Designing a minibinder against a STAS domain protein

The binder covered a mostly helical surface of a STAS domain-containing protein from Planctomycetota. At one end lay a loop bearing a glutamine and an arginine. The middle offered a cluster of serines beside a methionine, and the far end combined nonpolar side chains with lysines and another arginine. All structures and outcomes described here were computed, so the comparisons rest on predicted interface scores and not on measured affinities.

Target sequence: MELPPTRKKTPLAEVAWDGPLVSIKFAGPNIGQRETPIIQEDIGPYLKLKTIKYLVLDLSAVSFMSSMGLSMFIGARNAAAAVGAQPVLFGLNKDLKSLMAMMKMDKLFKVVDSQADLNKLLSK

Starting binder sequence: PSQEEKIAEMKKAEKELNDFYKKALKEYGKENPLEPPTPEQLKLLKEINKKSQPLLLKLVERIIEVNQ

Predicted structure:
């Protein structure tokens, strides 16, 4: 299995892989039906890494997410769970937080609001 | 239900959602996402989003049940 680079930046996502941590920051403002297939291609190799303990999905630049975008995040969560990594949603605005709760995504992810809380989680 | 039955229901929900997206994306077609969608495209995207939400919620619920 070829390993992806430790850094990857595309028009829709920026990935950083540092030891046990993969962080993916989405460019935003929208993750909809049009963006999702491109993002899946961009981030796919990082979801197959077996050595990570944390998968952080950084949504701080995202204003809107479609159900197809949510479906992609379920796939990412399942990939993380398969290797024992903790899936984390970071930086949700109020509207996205409400959407995630309505769709029960908060039962599948650790939801972290602040950088300080994220740093505390990752130091474990 | 047994763990095997929970997994089967989860896979069924996943297949149902994936089949919906496969059909919807075929109907939607390809476009350049760097350009804003037309009003007609926005209407289609909203319908896809509305119709898929109950299927997505069902999948999430099945995943939760598998992990209990």

The 68-residue binder had two helices joined by a loop. Its first helix placed Y21 and L25 against target M68, and its loop gathered around target R34. Its second helix ran from target Q33, past S66 and S67, to the patch around I74, M103, K104 and L108. Each variant was made from the baseline, meaning the best design up to that point, and compared with it. Mutations were carried forward only when the variant improved on the baseline.

The first variant changed Y to F at position 21, in the first helix, and predicted affinity was about the same. The tyrosine had hydrogen-bonded to target S67 and to the backbone of S67 and M68, while resting against M68. Phenylalanine, which lacks the hydroxyl, lost those bonds but lay against both residues. The hydroxyl apparently brought little net benefit.

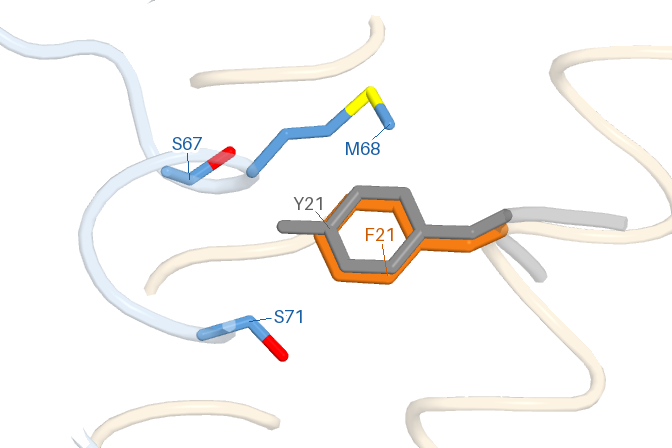
Y to F at position 21, with the old side chain in gray, the new one in orange, and target S67, M68 and S71 in blue. Here and below, any dashes link polar atoms that lie close in one sampled model; the text counts only contacts that most of the models share.

Changing V to Y at position 60, in the second helix, gave a far poorer predicted binder. Valine had fitted among target I74, K104 and L108. The variant could not be placed reliably on the target, so its contacts were unknown, but a large ring with a polar tip probably did not suit the space occupied by a compact nonpolar group.

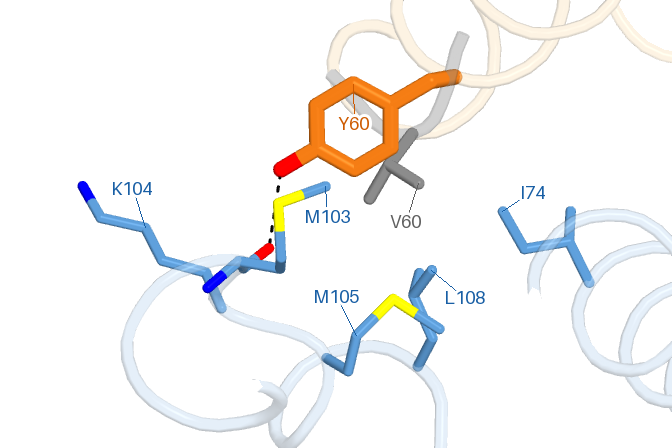
V to Y at position 60, with target I74, M103, K104, M105 and L108.

The next variant combined Y to L at position 21 with I to T at position 48, and it scored level with the baseline. Leucine lost the tyrosine's hydrogen bonds and only grazed target S67, M68 and S71, while threonine in the second helix gave up close contact with target Q33. Binder E31 also lost its salt bridge to target R34. However, binder Y28 now reached Q33, and L59 replaced L56 against target I74, which may have compensated.

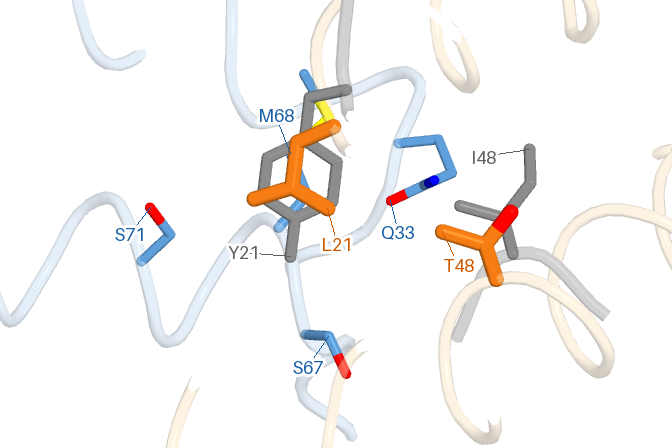
Y to L at position 21 and I to T at position 48, with target Q33, S67, M68 and S71.

In the binder's loop, E to F at position 35 left predicted affinity essentially unchanged. Both residues hydrogen-bonded to target R34 through their backbone. A main-chain contact can survive a very different side chain, which likely explained the tolerance.

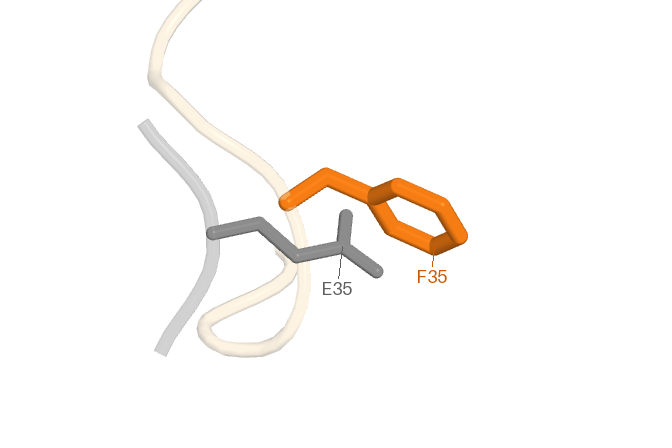
E to F at position 35, with the old binder laid onto the new pose and no target residue near enough to draw.

A variant pairing L to F at position 25 with N to V at position 49 was far inferior by the score. L25 had touched target M68. N49, in the second helix, had rested on target S66 and hydrogen-bonded to S67, including its backbone. No dependable model of the new complex emerged. Valine's side chain cannot form those bonds, and phenylalanine may have crowded M68, but this variant did not separate the two effects.

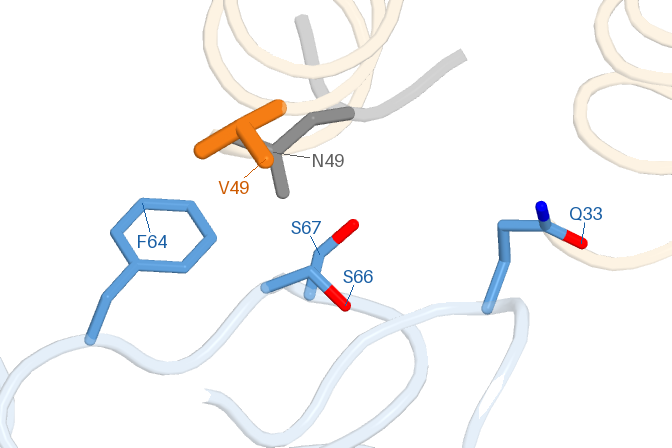
N to V at position 49, with target Q33, F64, S66 and S67.

With Q to G at position 53, predicted affinity was lower. The glutamine had made only marginal contact with target S67, L99 and M103, and glycine kept just a trace of contact with M103. So small a change hardly explained the result. Glycine's flexibility may have weakened the second helix in the middle of its binding face.

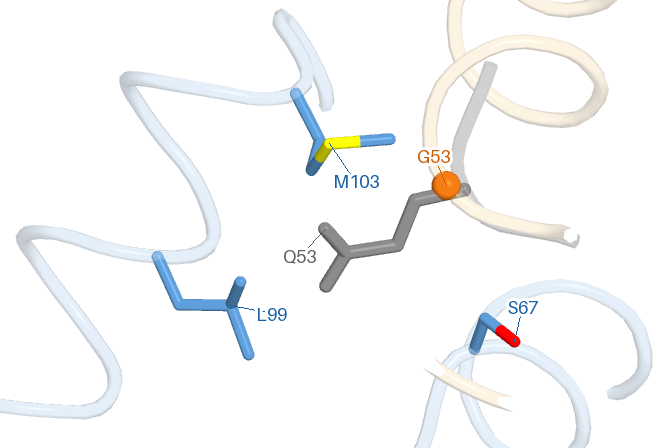
Q to G at position 53, with target S67, L99 and M103.

The mutation L to S at position 17, in the first helix, made no real difference to the score. Both side chains merely brushed target S71, consistent with a peripheral role. Elsewhere, binder E31 and N32 lost their interactions with target R34, while Y21, Q53 and L59 gained packing against target S67, M103 and I74, respectively.

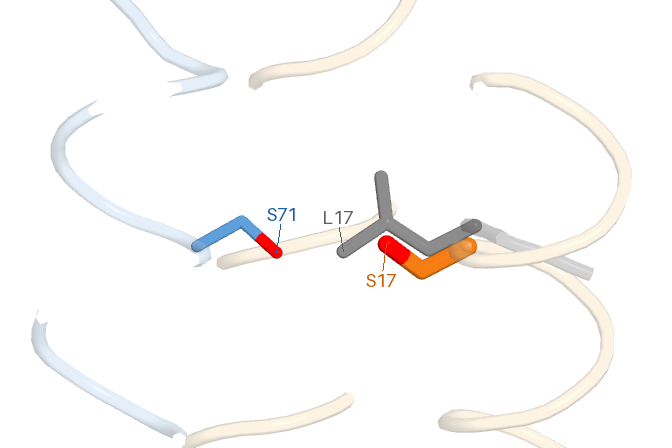
L to S at position 17, with target S71.

On its own, N to T at position 49 produced a far poorer predicted binder. Threonine scarcely reached target S67, losing the hydrogen bonds there and the contact with S66. The backbone bond from binder N32 to target R34 also disappeared. Threonine is polar, but shorter than asparagine and branched near the backbone, so the site seemed to need the reach and geometry of the amide. Losing N49 could therefore have been enough to explain the earlier result with valine.

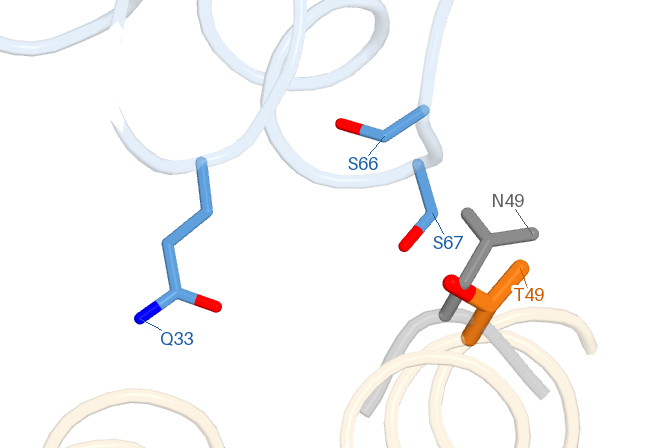
N to T at position 49, with target Q33, S66 and S67.

Near the end of the second helix, I to V at position 64 lowered predicted affinity. Isoleucine had lain against target K104 and K107, whereas valine, one carbon smaller, reached only K107. Lysine has a long hydrocarbon stem beneath its charge, and covering less of that surface was a plausible cost.

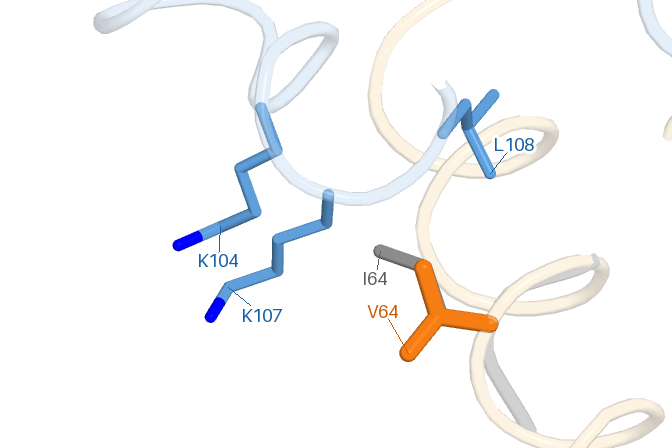
I to V at position 64, with target K104, K107 and L108.

Combining Y to F at position 21 with E to T at position 31 gave a better predicted binder, and both mutations entered the baseline. F21 gave up the tyrosine's hydrogen bonds and lay against target S67, M68 and S71. In the loop, T31 lost the salt bridge to target R34 and hardly touched it. Binder P33, Q53 and L59 gained contacts with target E35, M103 and I74, respectively. Since F21 alone had been neutral, the gain presumably came from T31 or from the pair, perhaps through a small shift in how the binder sat.

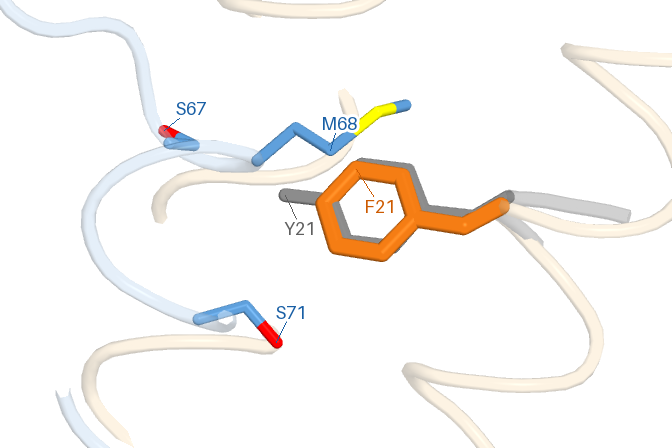
Y to F at position 21, with target S67, M68 and S71.

Against this new baseline, Q to A at position 53 scored about the same. Glutamine's packing against target M103 gave way to faint contacts with S67 and M103. Alanine favors helices and glycine does not, so the result supported the idea that backbone stability mattered more here than side-chain contact.

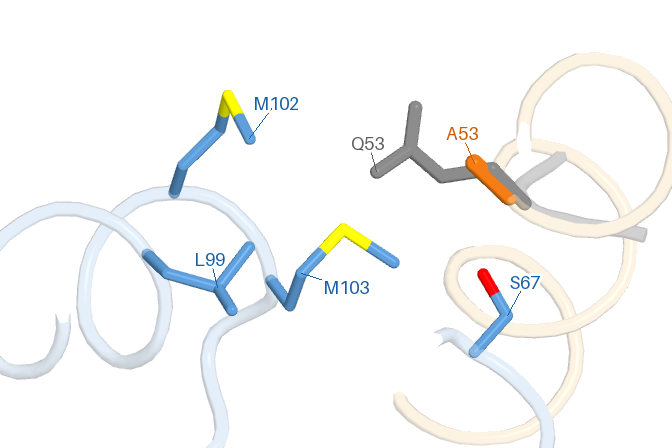
Q to A at position 53, with target S67, L99, M102 and M103.

Early in the second helix, L to T at position 45 also left predicted affinity where it was. Leucine had pressed against target Q33 and R34, while threonine only skimmed Q33 and F64. Binder T31 gained contact with R34, possibly offsetting the loss.

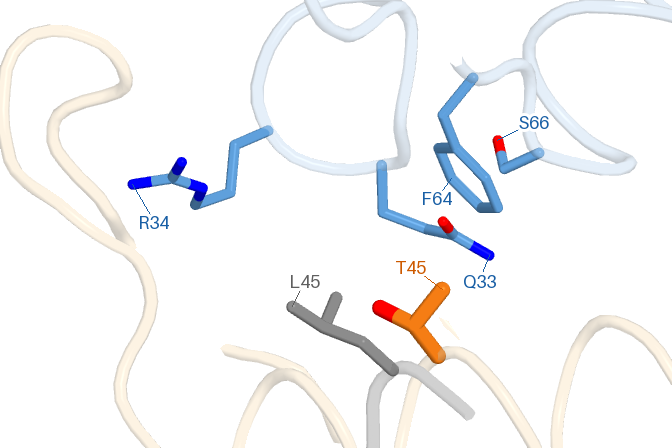
L to T at position 45, with target Q33, R34, F64 and S66.

After V to D at position 60, predicted affinity was far lower. Valine had contacted target I74, K104 and L108, and the variant had no trustworthy bound arrangement. Despite the nearby lysine, burying a carboxylate among nonpolar groups was probably costly. Together with the tyrosine result, this suggested that the position needed both modest size and nonpolar character.

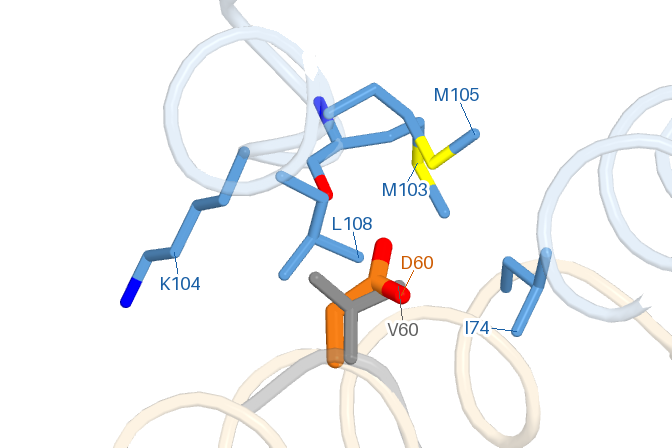
V to D at position 60, with the variant laid onto the earlier design's pose beside target I74, M103, K104, M105 and L108.

The variant with I to L at position 64 was comparable to the baseline by the score. Leucine kept the contacts with target K104 and K107 and added L108. Set beside valine, it suggested that sufficient nonpolar bulk mattered more than the exact branching.

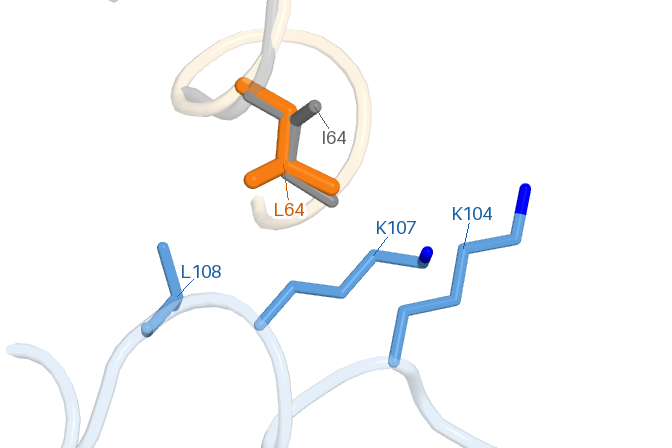
I to L at position 64, with target K104, K107 and L108.

Changing L to Y at position 59, in the second helix, made a variant superior by the score, and it became the baseline. Tyrosine preserved leucine's contact with target I74 and added a hydrogen bond to N78. It appeared to suit the border of the nonpolar patch, where the ring could cover one residue while the hydroxyl reached a polar neighbor.

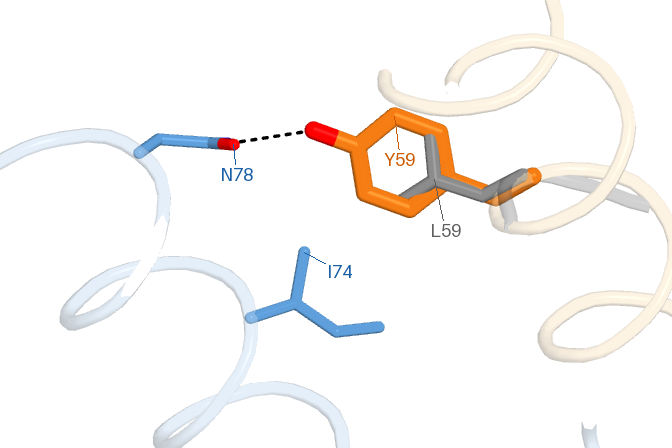
L to Y at position 59, with target I74 and N78.

With L to Y at position 17, predicted affinity held steady. The larger ring turned a glancing contact with target S71 into a close one, and binder Y28 gained contact with target Q33. Binder L56, however, lost its packing against target L70 and M103, so gains and losses may have cancelled.

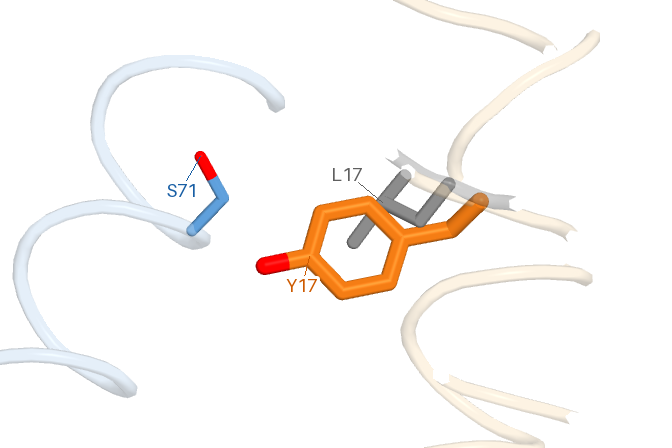
L to Y at position 17, with target S71.

Together, E to N at position 35 and Q to N at position 53 yielded a poorer predicted binder. N35 retained the backbone bond to target R34. In this baseline Q53 lay only loosely near target S67, L99, M102 and M103, and N53 stayed loosely near S67 and M103. The contacts offered little explanation. Asparagine's weak preference for helices would fit the glycine and alanine results at position 53, although neither mutation was tested alone.

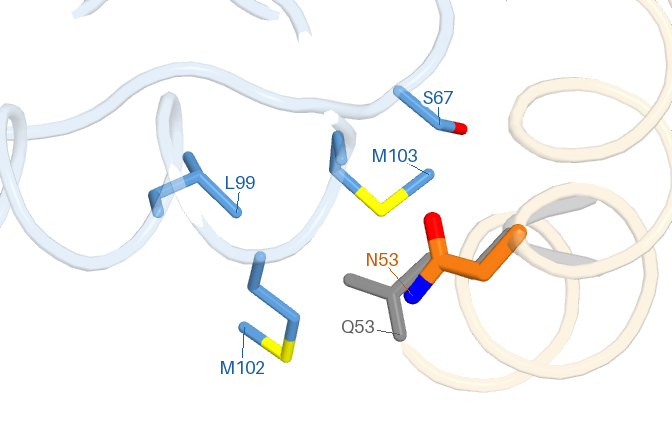
Q to N at position 53, with target S67, L99, M102 and M103.

At the tip of the second helix, N to E at position 67 raised predicted affinity and was carried forward. Asparagine had barely reached target R77, whereas the longer, negatively charged glutamate formed a salt bridge with it. Binder A24 also gained a backbone hydrogen bond to target Q33, and L25 gained contacts with target Q33 and P37. Meanwhile Y59 lost its bond to target N78, and V60 and I64 lost contact with target I74 and K104, respectively. The charge pair was a likely contributor, though the whole interface had adjusted.

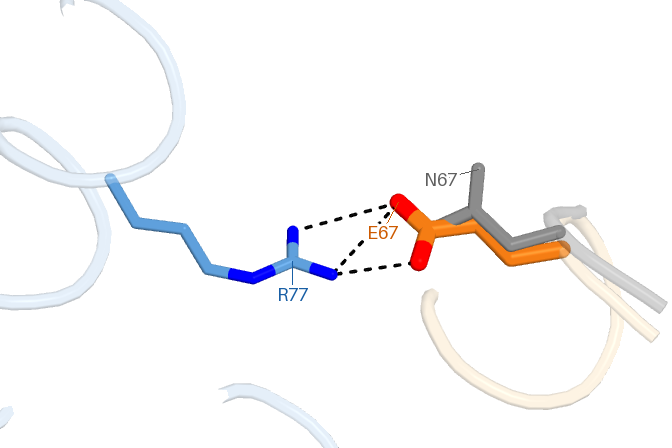
N to E at position 67, with target R77.

A variant carrying Y to P at position 59 and E to D at position 61 was far inferior by the score. Y59 had covered target I74, and E61 had lain against target K104 and formed a salt bridge with it. The new complex was too uncertain for its contacts to be read. Proline may have disrupted the helix, and the shorter aspartate may have reached K104 less well, but their separate effects remained unknown.

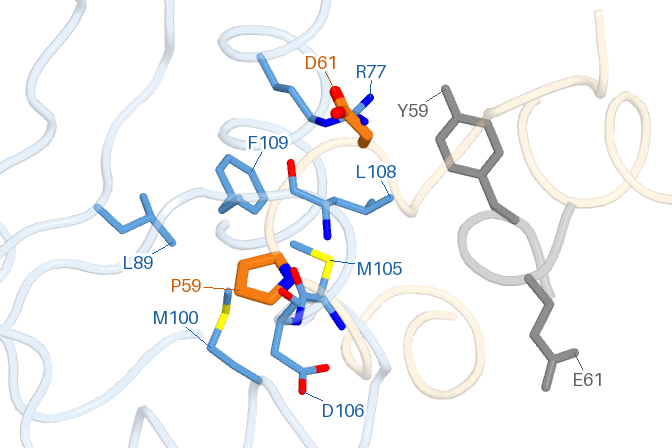
Y to P at position 59 and E to D at position 61, with the variant laid onto the earlier design's pose and target residues including R77, M105, D106 and L108.

The best design overall carried four mutations: Y to F at position 21, E to T at position 31, L to Y at position 59 and N to E at position 67. It was a far better predicted binder than the start, and its interface was modelled with confidence.

Final binder sequence: PSQEEKIAEMKKAEKELNDFFKKALKEYGKTNPLEPPTPEQLKLLKEINKKSQPLLLKYVERIIEVEQ

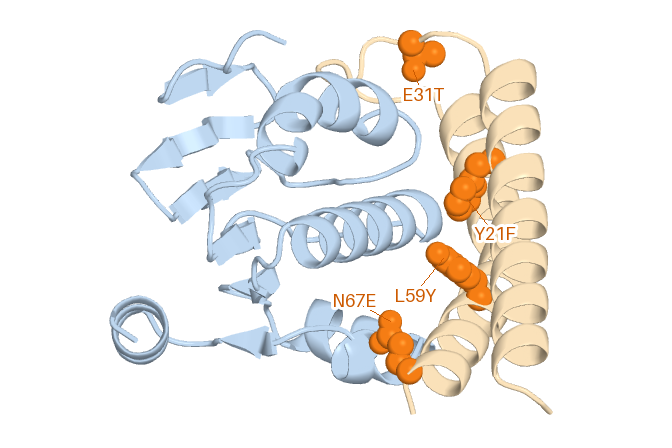
The whole final complex, with the target in pale blue, the binder in pale orange and the side chains that differ from the start as orange spheres.

The predictions favored an interface carried mainly by the binder's second helix, with asparagine at position 49 to hydrogen-bond to target S67 and a compact nonpolar valine at position 60 beside target L108. They also favored tyrosine at 59 against target I74, isoleucine or leucine at 64 near target K107, glutamate at 67 opposite target R77, and a helix-friendly glutamine or alanine at 53. Outside that helix, phenylalanine at 21 with threonine at 31 was preferred as a pair, while binder positions 17, 35 and 45 tolerated the single mutations tried. The predictions argued against short branched residues at 49, bulk or negative charge at 60, a smaller side chain at 64, and residues likely to destabilize the second helix.